Designing a minibinder against a bacterial HicB antitoxin

The target is a type II toxin-antitoxin system HicB family antitoxin, possibly a single domain of it: MTTKSRPKSLRLTAEVWKEGSMYTAYCRELDLASCGRTIEEAWNNLREVFQIFLKETSQKGTLKELLAEAGLMDQGDRIGRPEHFIGHLELPLPS

The starting design is a minibinder of 90 residues: GKKLAVILKIIAYMLMKNKPVPPKALKHMAKRLLKAIEEEGVSIEDVAEKLRKLIEYIKKNSNLSDDEMKILEEKVDKIIEEAKEFEKEQ

Predicted complex (target, then binder):
């Protein structure tokens, strides 16, 4: 395990799904959303939303408070949600 | 306050960037906005005015037609309406 005195990145979760002719992207940690005509567009728009969030909250001095409120912790190289595992469960439907 | 201003800028940016806004994306934007309104202790109407002013400012930095601006204003109205509806459900 390599750790540093200051994290260099922020790790967030993004989900993308189709809604009609559009795609919605959503980050549950920060409760922020975007959309686009393709998966790639929705994803890139969400990344731009994150860039605005980081720039504005850093300039206003609220970044640390908002990350902490979202449960995002220093984990060495990055700030992110601790012990966070994502997967899909498949269950048989009743007969 | 400082948190509300950030959320307003994000919402205005997304409304300007994506002409159609899917229902669930709109709902998430409205819920996030209402949360920031409640934290600031301001009225939804005051925030609606600020959002419209912010969008007008952004219009000066883009090539929106009159028709595109009307669509944008309709999207703002829908977000505010969703926030008011969510507030009543509490």
């Amino acid at each position: 395990m390599t750790t540093k005195s200051r994290p260099k990145s922020l790790r967030l979760t993004a989900e993308v799904w189709k809604e009609g002719s559009m795609y919605t992207a959503y980050c549950r940690e920060l409760d922020l959303a975007s959309c686009g005509r393709t998966i790639e567009e929705a994803w890139n728009n969400l990344r731009e939303v994150f860039q605005i969030f980081l720039k504005e909250t850093s300039q206003k001095g609220t970044l640390k408070e908002l990350l902490a409120e979202a449960g995002l912790m220093d984990q060495g190289d990055r700030i992110g949600r601790p012990e966070h595992f994502i997967g899909h469960l498949e269950l048989p439907l009743p007969s | 306050g400082k948190k509300l201003a950030v959320i307003l800028k994000i919402i205005a940016y997304m409304l300007m960037k994506n002409k159609p806004v899917p229902p669930k994306a709109l709902k998430h934007m409205a819920k996030r906005l209402l949360k920031a309104i409640e934290e600031e202790g301001v009225s939804i109407e005051d925030v609606a005015e600020k959002l419209r002013k912010l969008i007008e400012y952004i219009k000066k930095n883009s090539n929106l037609s009159d028709d595109e601006m009307k669509i944008l204003e309709e999207k703002v109205d829908k977000i505010i309406e969703e926030a008011k509806e969510f507030e009543k459900e509490q």

The site has a helical side and a strand side. The binder's first helix lies along the target's helices, where nonpolar Val49, Ile52, Phe53 and Leu66 sit among polar residues such as Asn45, Glu48, Glu56, Lys60 and Glu65. A binder loop and the second helix cover the target's strands, including Trp17, Glu19, Met22, Thr24, Tyr26 and the stretch from Asp31 to Cys35.

All structures and effects on binding described here are model predictions, and experiments might show something different. Each trial is made on, and compared with, the best design so far, called the incumbent.

Trial 1 puts arginine in place of the binder's Lys2, just ahead of the first helix, and predicted affinity falls. The lysine hydrogen bonds to the backbone of the target's Lys60 and rests against that residue and Thr62. The variant cannot be placed on the target with confidence, so its contacts are unknown. Since arginine keeps the positive charge, its broader, flatter tip may be the difficulty.

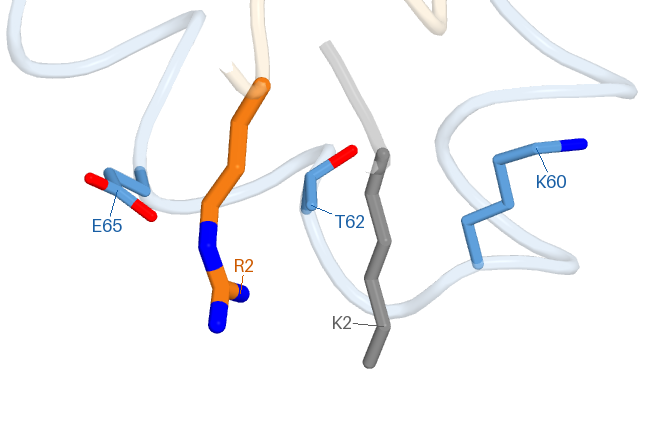
Arginine in place of Lys2, laid onto the earlier design's pose near the target's Lys60, Thr62 and Glu65, with the old side chain gray, the new one orange and target residues blue. Here and below, any dashes link polar atoms that lie close in one sampled model; the discussion ignores those that don't recur across predictions.

Trial 2 has glutamine in place of Lys24, at the start of the binder's second helix. Predicted binding is about unchanged, and the incumbent stays. Both side chains lie against the target's Trp17 and Glu19, and the hydrogen bond from the binder's backbone to Glu19 persists. The lysine's charge apparently contributes little, despite the acidic neighbor.

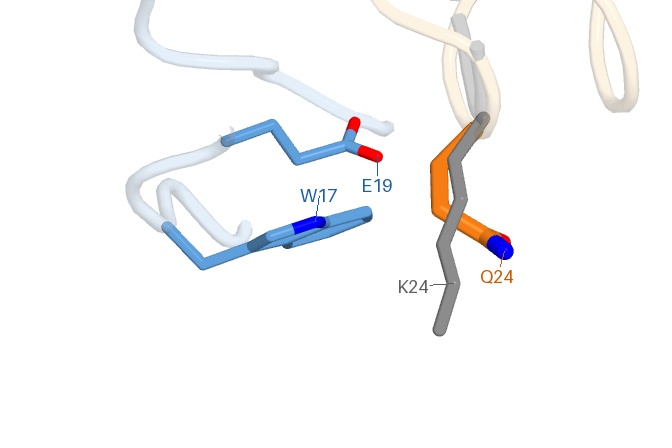
Glutamine in place of Lys24, with the target's Trp17 and Glu19.

With isoleucine in place of His28, a turn further along that helix, trial 3 is predicted to bind better and becomes the incumbent. Histidine contacts only the target's Tyr26, whereas isoleucine also reaches Trp17 and Ala33. A branched hydrocarbon plausibly suits these aromatic rings and the alanine methyl better than a polar ring does. The gain comes even though the binder's Asn18 loses its hydrogen bond to the backbone of the target's Cys35.

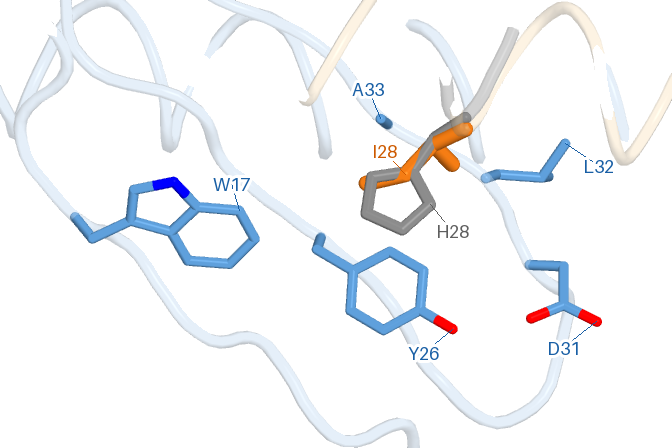
Isoleucine in place of His28, with the target's Trp17, Tyr26, Asp31, Leu32 and Ala33.

Trial 4 puts threonine in place of the new Ile28 and scores below the incumbent. No reliable bound arrangement emerges to compare with isoleucine's contacts on the target's Trp17, Tyr26 and Ala33. Threonine branches at the same carbon but is shorter and carries a hydroxyl. Together with the histidine result, this suggests that the patch favors nonpolar bulk, so isoleucine stays.

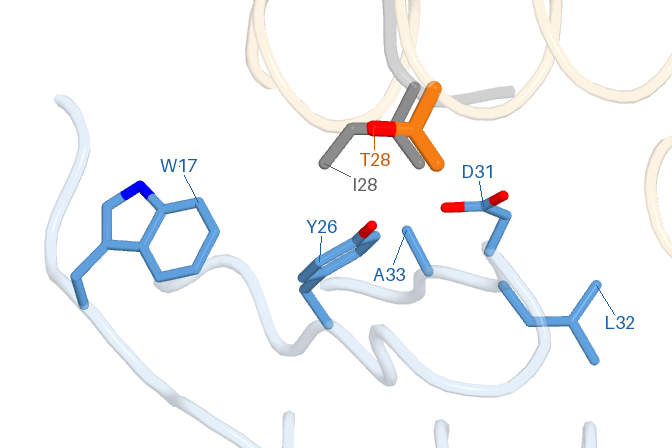
Threonine in place of Ile28, with the target's Trp17, Tyr26, Asp31, Leu32 and Ala33.

Trial 5 combines asparagine in place of Ile7 with tyrosine in place of Lys9, both in the binder's first helix. Predicted affinity falls sharply, and neither is kept. In the incumbent, Ile7 only grazes the target's Leu32, while Lys9 forms a salt bridge with Glu56 and sits near the like-charged Lys60. The variant's position on the target is uncertain. Asparagine is a poor helix former and tyrosine cannot make the salt bridge, but the loss cannot be assigned to either change.

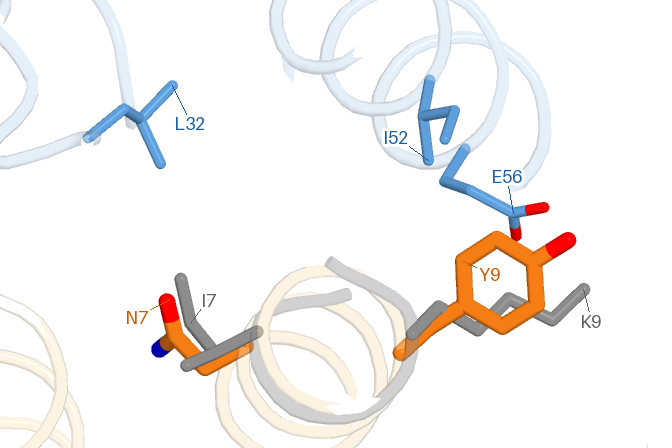
Asparagine in place of Ile7 and tyrosine in place of Lys9, with the target's Leu32, Ile52 and Glu56.

In trial 6, leucine in place of Ala25 in the binder's second helix is predicted to diminish binding. The alanine's methyl group sits against the target's Thr24. The model gives no dependable placement for the variant, but one reasonable inference is that the helix runs too close to the strands here to admit a larger side chain. Alanine is retained.

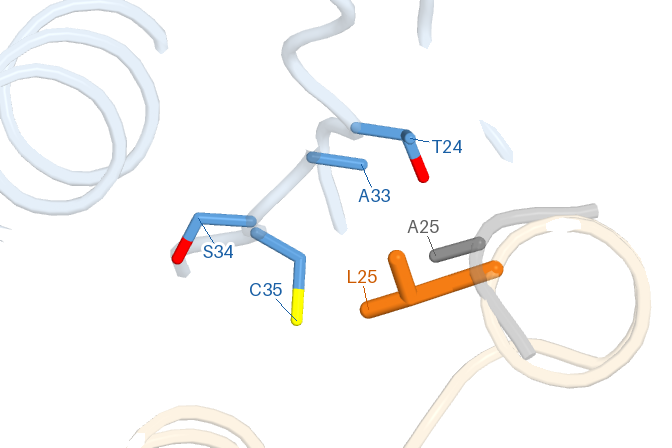
Leucine in place of Ala25, with the target's Thr24, Ala33, Ser34 and Cys35.

Trial 7 tries serine in place of the binder's Lys24. Predicted affinity rises greatly, making this the incumbent. Serine keeps the contact with the target's Trp17 and the backbone hydrogen bond to Glu19, and adds a side-chain hydrogen bond to that glutamate. Its short hydroxyl seems well positioned for a bond that neither lysine nor glutamine makes.

The wider interface shifts too, which may contribute. The binder's Val6 gains contact with the target's Phe53, and its Met29 with Leu32 and Ala33. Meanwhile the binder's Met14, Ala25 and Ile28 ease away from the target's Val49, Thr24 and Trp17, respectively.

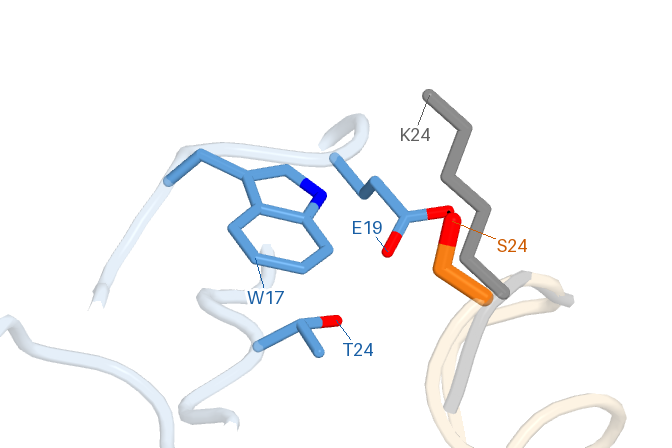
Serine in place of Lys24, with the target's Trp17, Glu19 and Thr24.

Glutamate in place of Pro20, in the loop between the binder's first two helices, is predicted to boost binding in trial 8 and is carried forward. Proline simply leans on the target's Met22. Glutamate preserves that contact and also hydrogen bonds to the target's Ser21. The likely benefit is a side chain with a carbon stem to rest on the methionine and a polar tip to meet the neighboring loop.

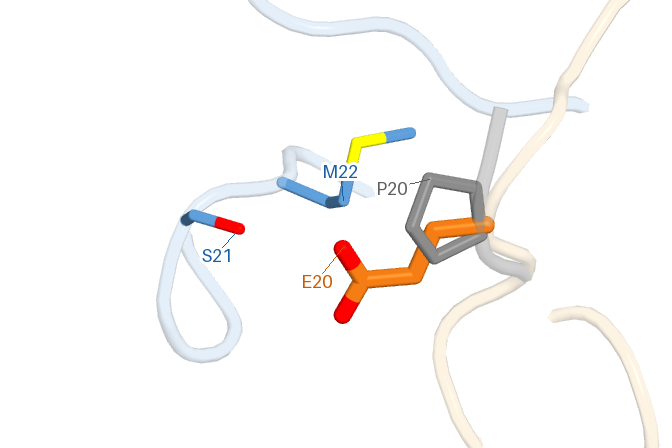
Glutamate in place of Pro20, with the target's Ser21 and Met22.

Trial 9, with glutamine in place of the binder's Ala25, scores far below the incumbent. The alanine now only brushes the target's strands, while glutamine presses against Ala33, Ser34 and Cys35. Elsewhere, the binder's Met14 regains the target's Val49 and its Asn18 hydrogen bonds to Glu41, but its Val6 loses Phe53 and its Ile10 loses Val49. Added local contact thus comes with a disturbed first helix. As with leucine, the side chain is probably too large for the gap.

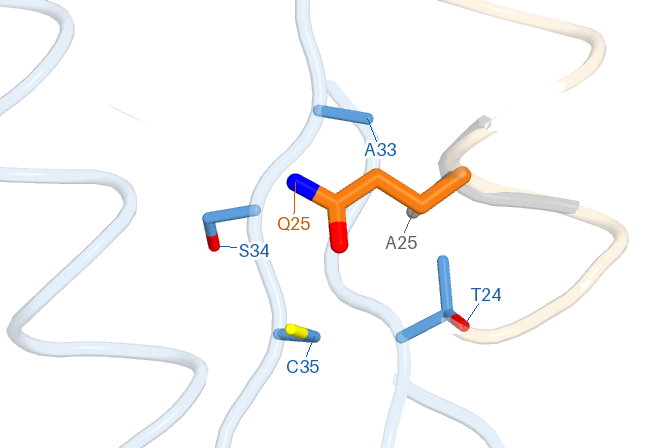
Glutamine in place of Ala25, with the target's Thr24, Ala33, Ser34 and Cys35.

Trial 10 puts leucine in place of Tyr13 in the binder's first helix and is predicted to bind worse. The tyrosine spreads across the target's Glu48, Val49 and Ile52, of which leucine retains only Ile52. The binder's Lys17 also slips off the target's Asn45. Leucine appears to lack the reach and flat surface needed to cover this stretch of helix, and tyrosine stays.

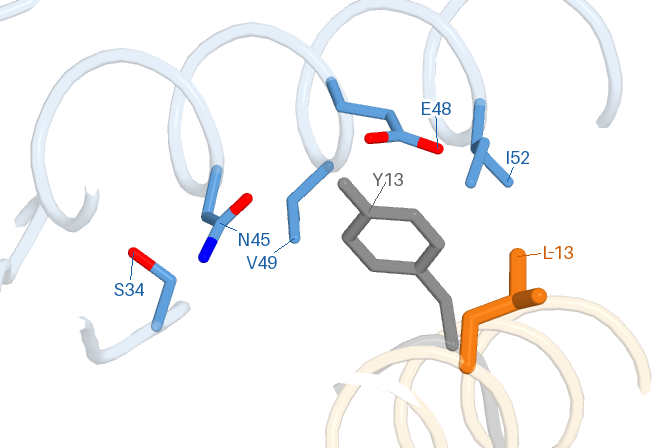
Leucine in place of Tyr13, with the target's Ser34, Asn45, Glu48, Val49 and Ile52.

In trial 11, glutamine in place of Pro22 in the binder's loop brings a large fall in predicted affinity. Glutamine touches the same target residues as proline, Glu19, Met22 and Cys35, so the local contacts do not explain it. Further off, the binder's Val6 loses the target's Phe53, and its Ile10 loses Val49 and Ile52. Proline's rigid ring may hold the loop in a shape that seats both helices together.

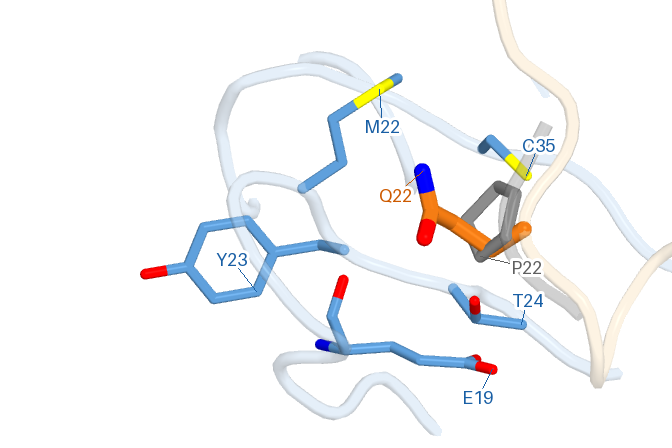
Glutamine in place of Pro22, with the target's Glu19, Met22, Tyr23, Thr24 and Cys35.

Trial 12 has phenylalanine in place of the same Pro22, and it too is predicted to bind much worse. The aromatic ring meets the target's Cys35 but gives up Glu19 and Met22, and the binder's Val6 parts from the target's Lys60. With both a polar and a nonpolar replacement faring poorly, proline's compact shape and backbone constraint look like the important properties. It remains in the incumbent.

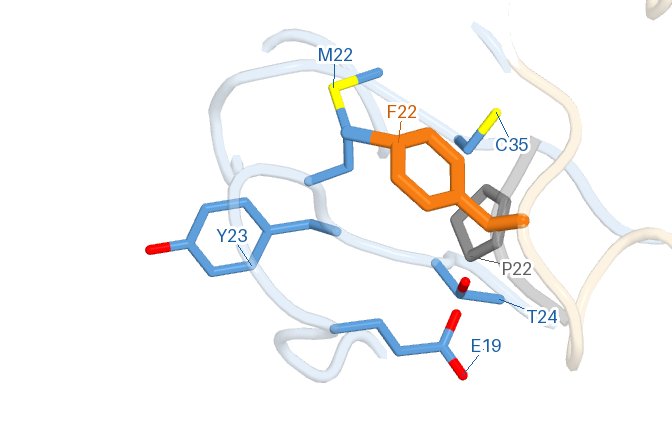
Phenylalanine in place of Pro22, with the target's Glu19, Met22, Tyr23, Thr24 and Cys35.

Trial 13 pairs leucine in place of Tyr13 with valine in place of Met29, in the binder's second helix. The pair scores far below the incumbent. Leucine again holds only the target's Ile52, and the binder's Lys17 again leaves Asn45. Methionine lies across the target's Leu32 and Ala33, whereas valine scarcely reaches Ala33, and the binder's Ile10 also loses Leu32 and Ile52. The drop exceeds that for leucine alone, suggesting that shortening residue 29 adds a cost, at least in this combination.

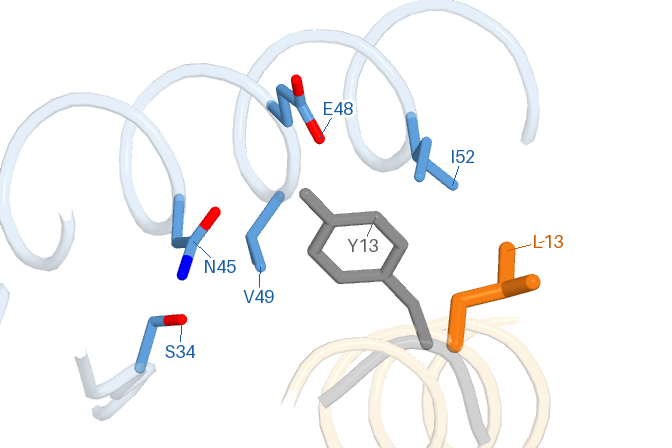
Leucine in place of Tyr13, with the target's Ser34, Asn45, Glu48, Val49 and Ile52.

Isoleucine in place of Val21, in the binder's loop, leaves predicted affinity roughly level in trial 14. Valine rests against the target's Cys35, and isoleucine makes only glancing contact with it. The extra carbon seems to find nothing useful to cover, and the incumbent keeps valine.

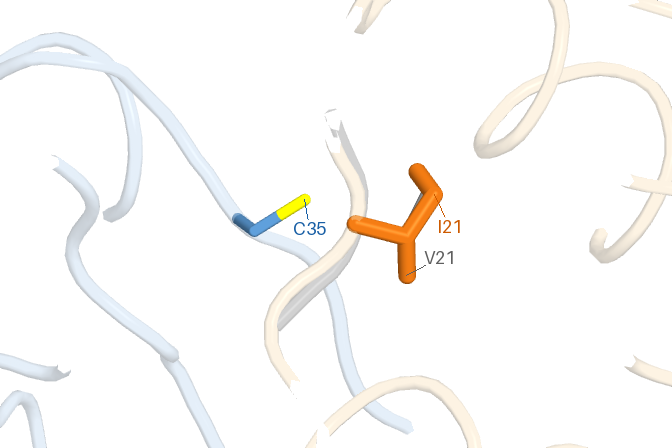
Isoleucine in place of Val21, with the target's Cys35.

Trial 15 tries tryptophan in place of the binder's Met29, and predicted affinity falls. Tryptophan stays against the target's Ala33 and hydrogen bonds to its backbone, but abandons Leu32. The binder's Met14 gains the target's Val49 while its Tyr13 loses it, and its Lys3 loses both contact and salt bridge with Glu65. Valine also failed to cover Leu32, so methionine's length and flexibility probably fit best among these side chains.

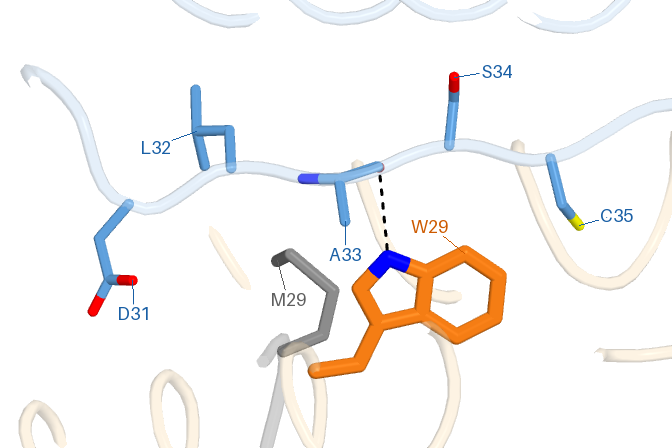
Tryptophan in place of Met29, with the target's Asp31, Leu32, Ala33, Ser34 and Cys35.

Trial 16 combines methionine in place of Lys3 with leucine in place of Lys9, both in the binder's first helix. It is predicted to bind better and becomes the incumbent. Lys3 lies along the target's Thr62, Glu65 and Leu66, with salt bridges to Glu65 and Glu69, whereas methionine settles against Phe53 and Leu66. Leu9 keeps contact with the target's Glu56, giving up the salt bridge but removing a positive charge near Lys60.

Elsewhere, the binder's Tyr13 gains a hydrogen bond to the target's Asn45, its Lys2 loses contact with Lys60, and its Val6 leaves Thr57 and Lys60. Nonpolar burial and reduced repulsion may outweigh the salt bridges, which often contribute little when exposed to water. Neither change is tested alone, so the credit belongs to the pair.

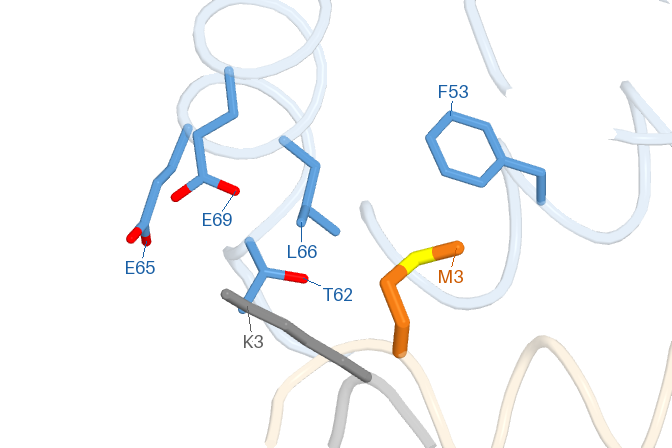
Methionine in place of Lys3, with the target's Phe53, Thr62, Glu65, Leu66 and Glu69.

The best design overall carries Met3, Leu9, Glu20, Ser24 and Ile28. It is predicted to bind far better than the starting design, and its interface is modelled with confidence.

Its sequence is: GKMLAVILLIIAYMLMKNKEVPPSALKIMAKRLLKAIEEEGVSIEDVAEKLRKLIEYIKKNSNLSDDEMKILEEKVDKIIEEAKEFEKEQ

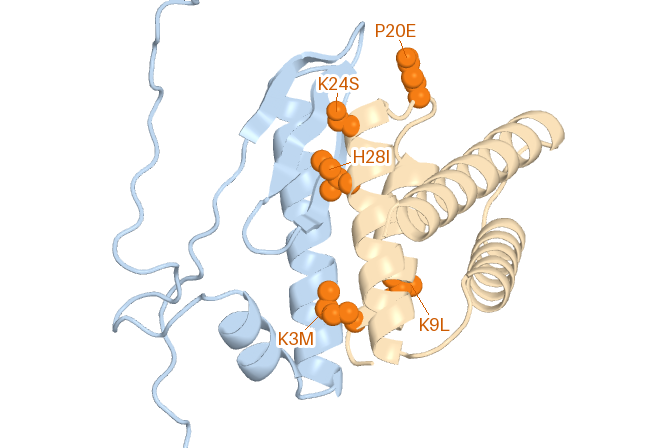
The final complex, with the target pale blue, the binder pale orange and side chains that differ from the start shown as orange spheres.

On the target's helical side, the predictions favor nonpolar cover for Val49, Ile52, Phe53 and Leu66. The binder supplies it with Met3, Val6, Ile10 and the broad ring of Tyr13, which also hydrogen bonds to the target's Asn45. Met3 and Leu9 are supported as a pair, while the roles of Val6 and Ile10 are inferred from contacts alone.

On the strand side, they favor a short hydrogen bond donor at binder position 24 for the target's Glu19, the largest gain from a single change, and glutamate at position 20 for the target's Ser21 and Met22. Position 28 does best with nonpolar bulk against the target's Trp17, Tyr26 and Ala33, and position 29 with a long, flexible side chain across Leu32 and Ala33.

The predictions argue against enlarging the binder's Ala25, replacing Pro22, shrinking Tyr13, making position 28 polar, moving from Met29 to a short or very bulky residue, or putting arginine in place of Lys2. A new contact on the strands is best judged by whether the binder's first helix stays seated as well.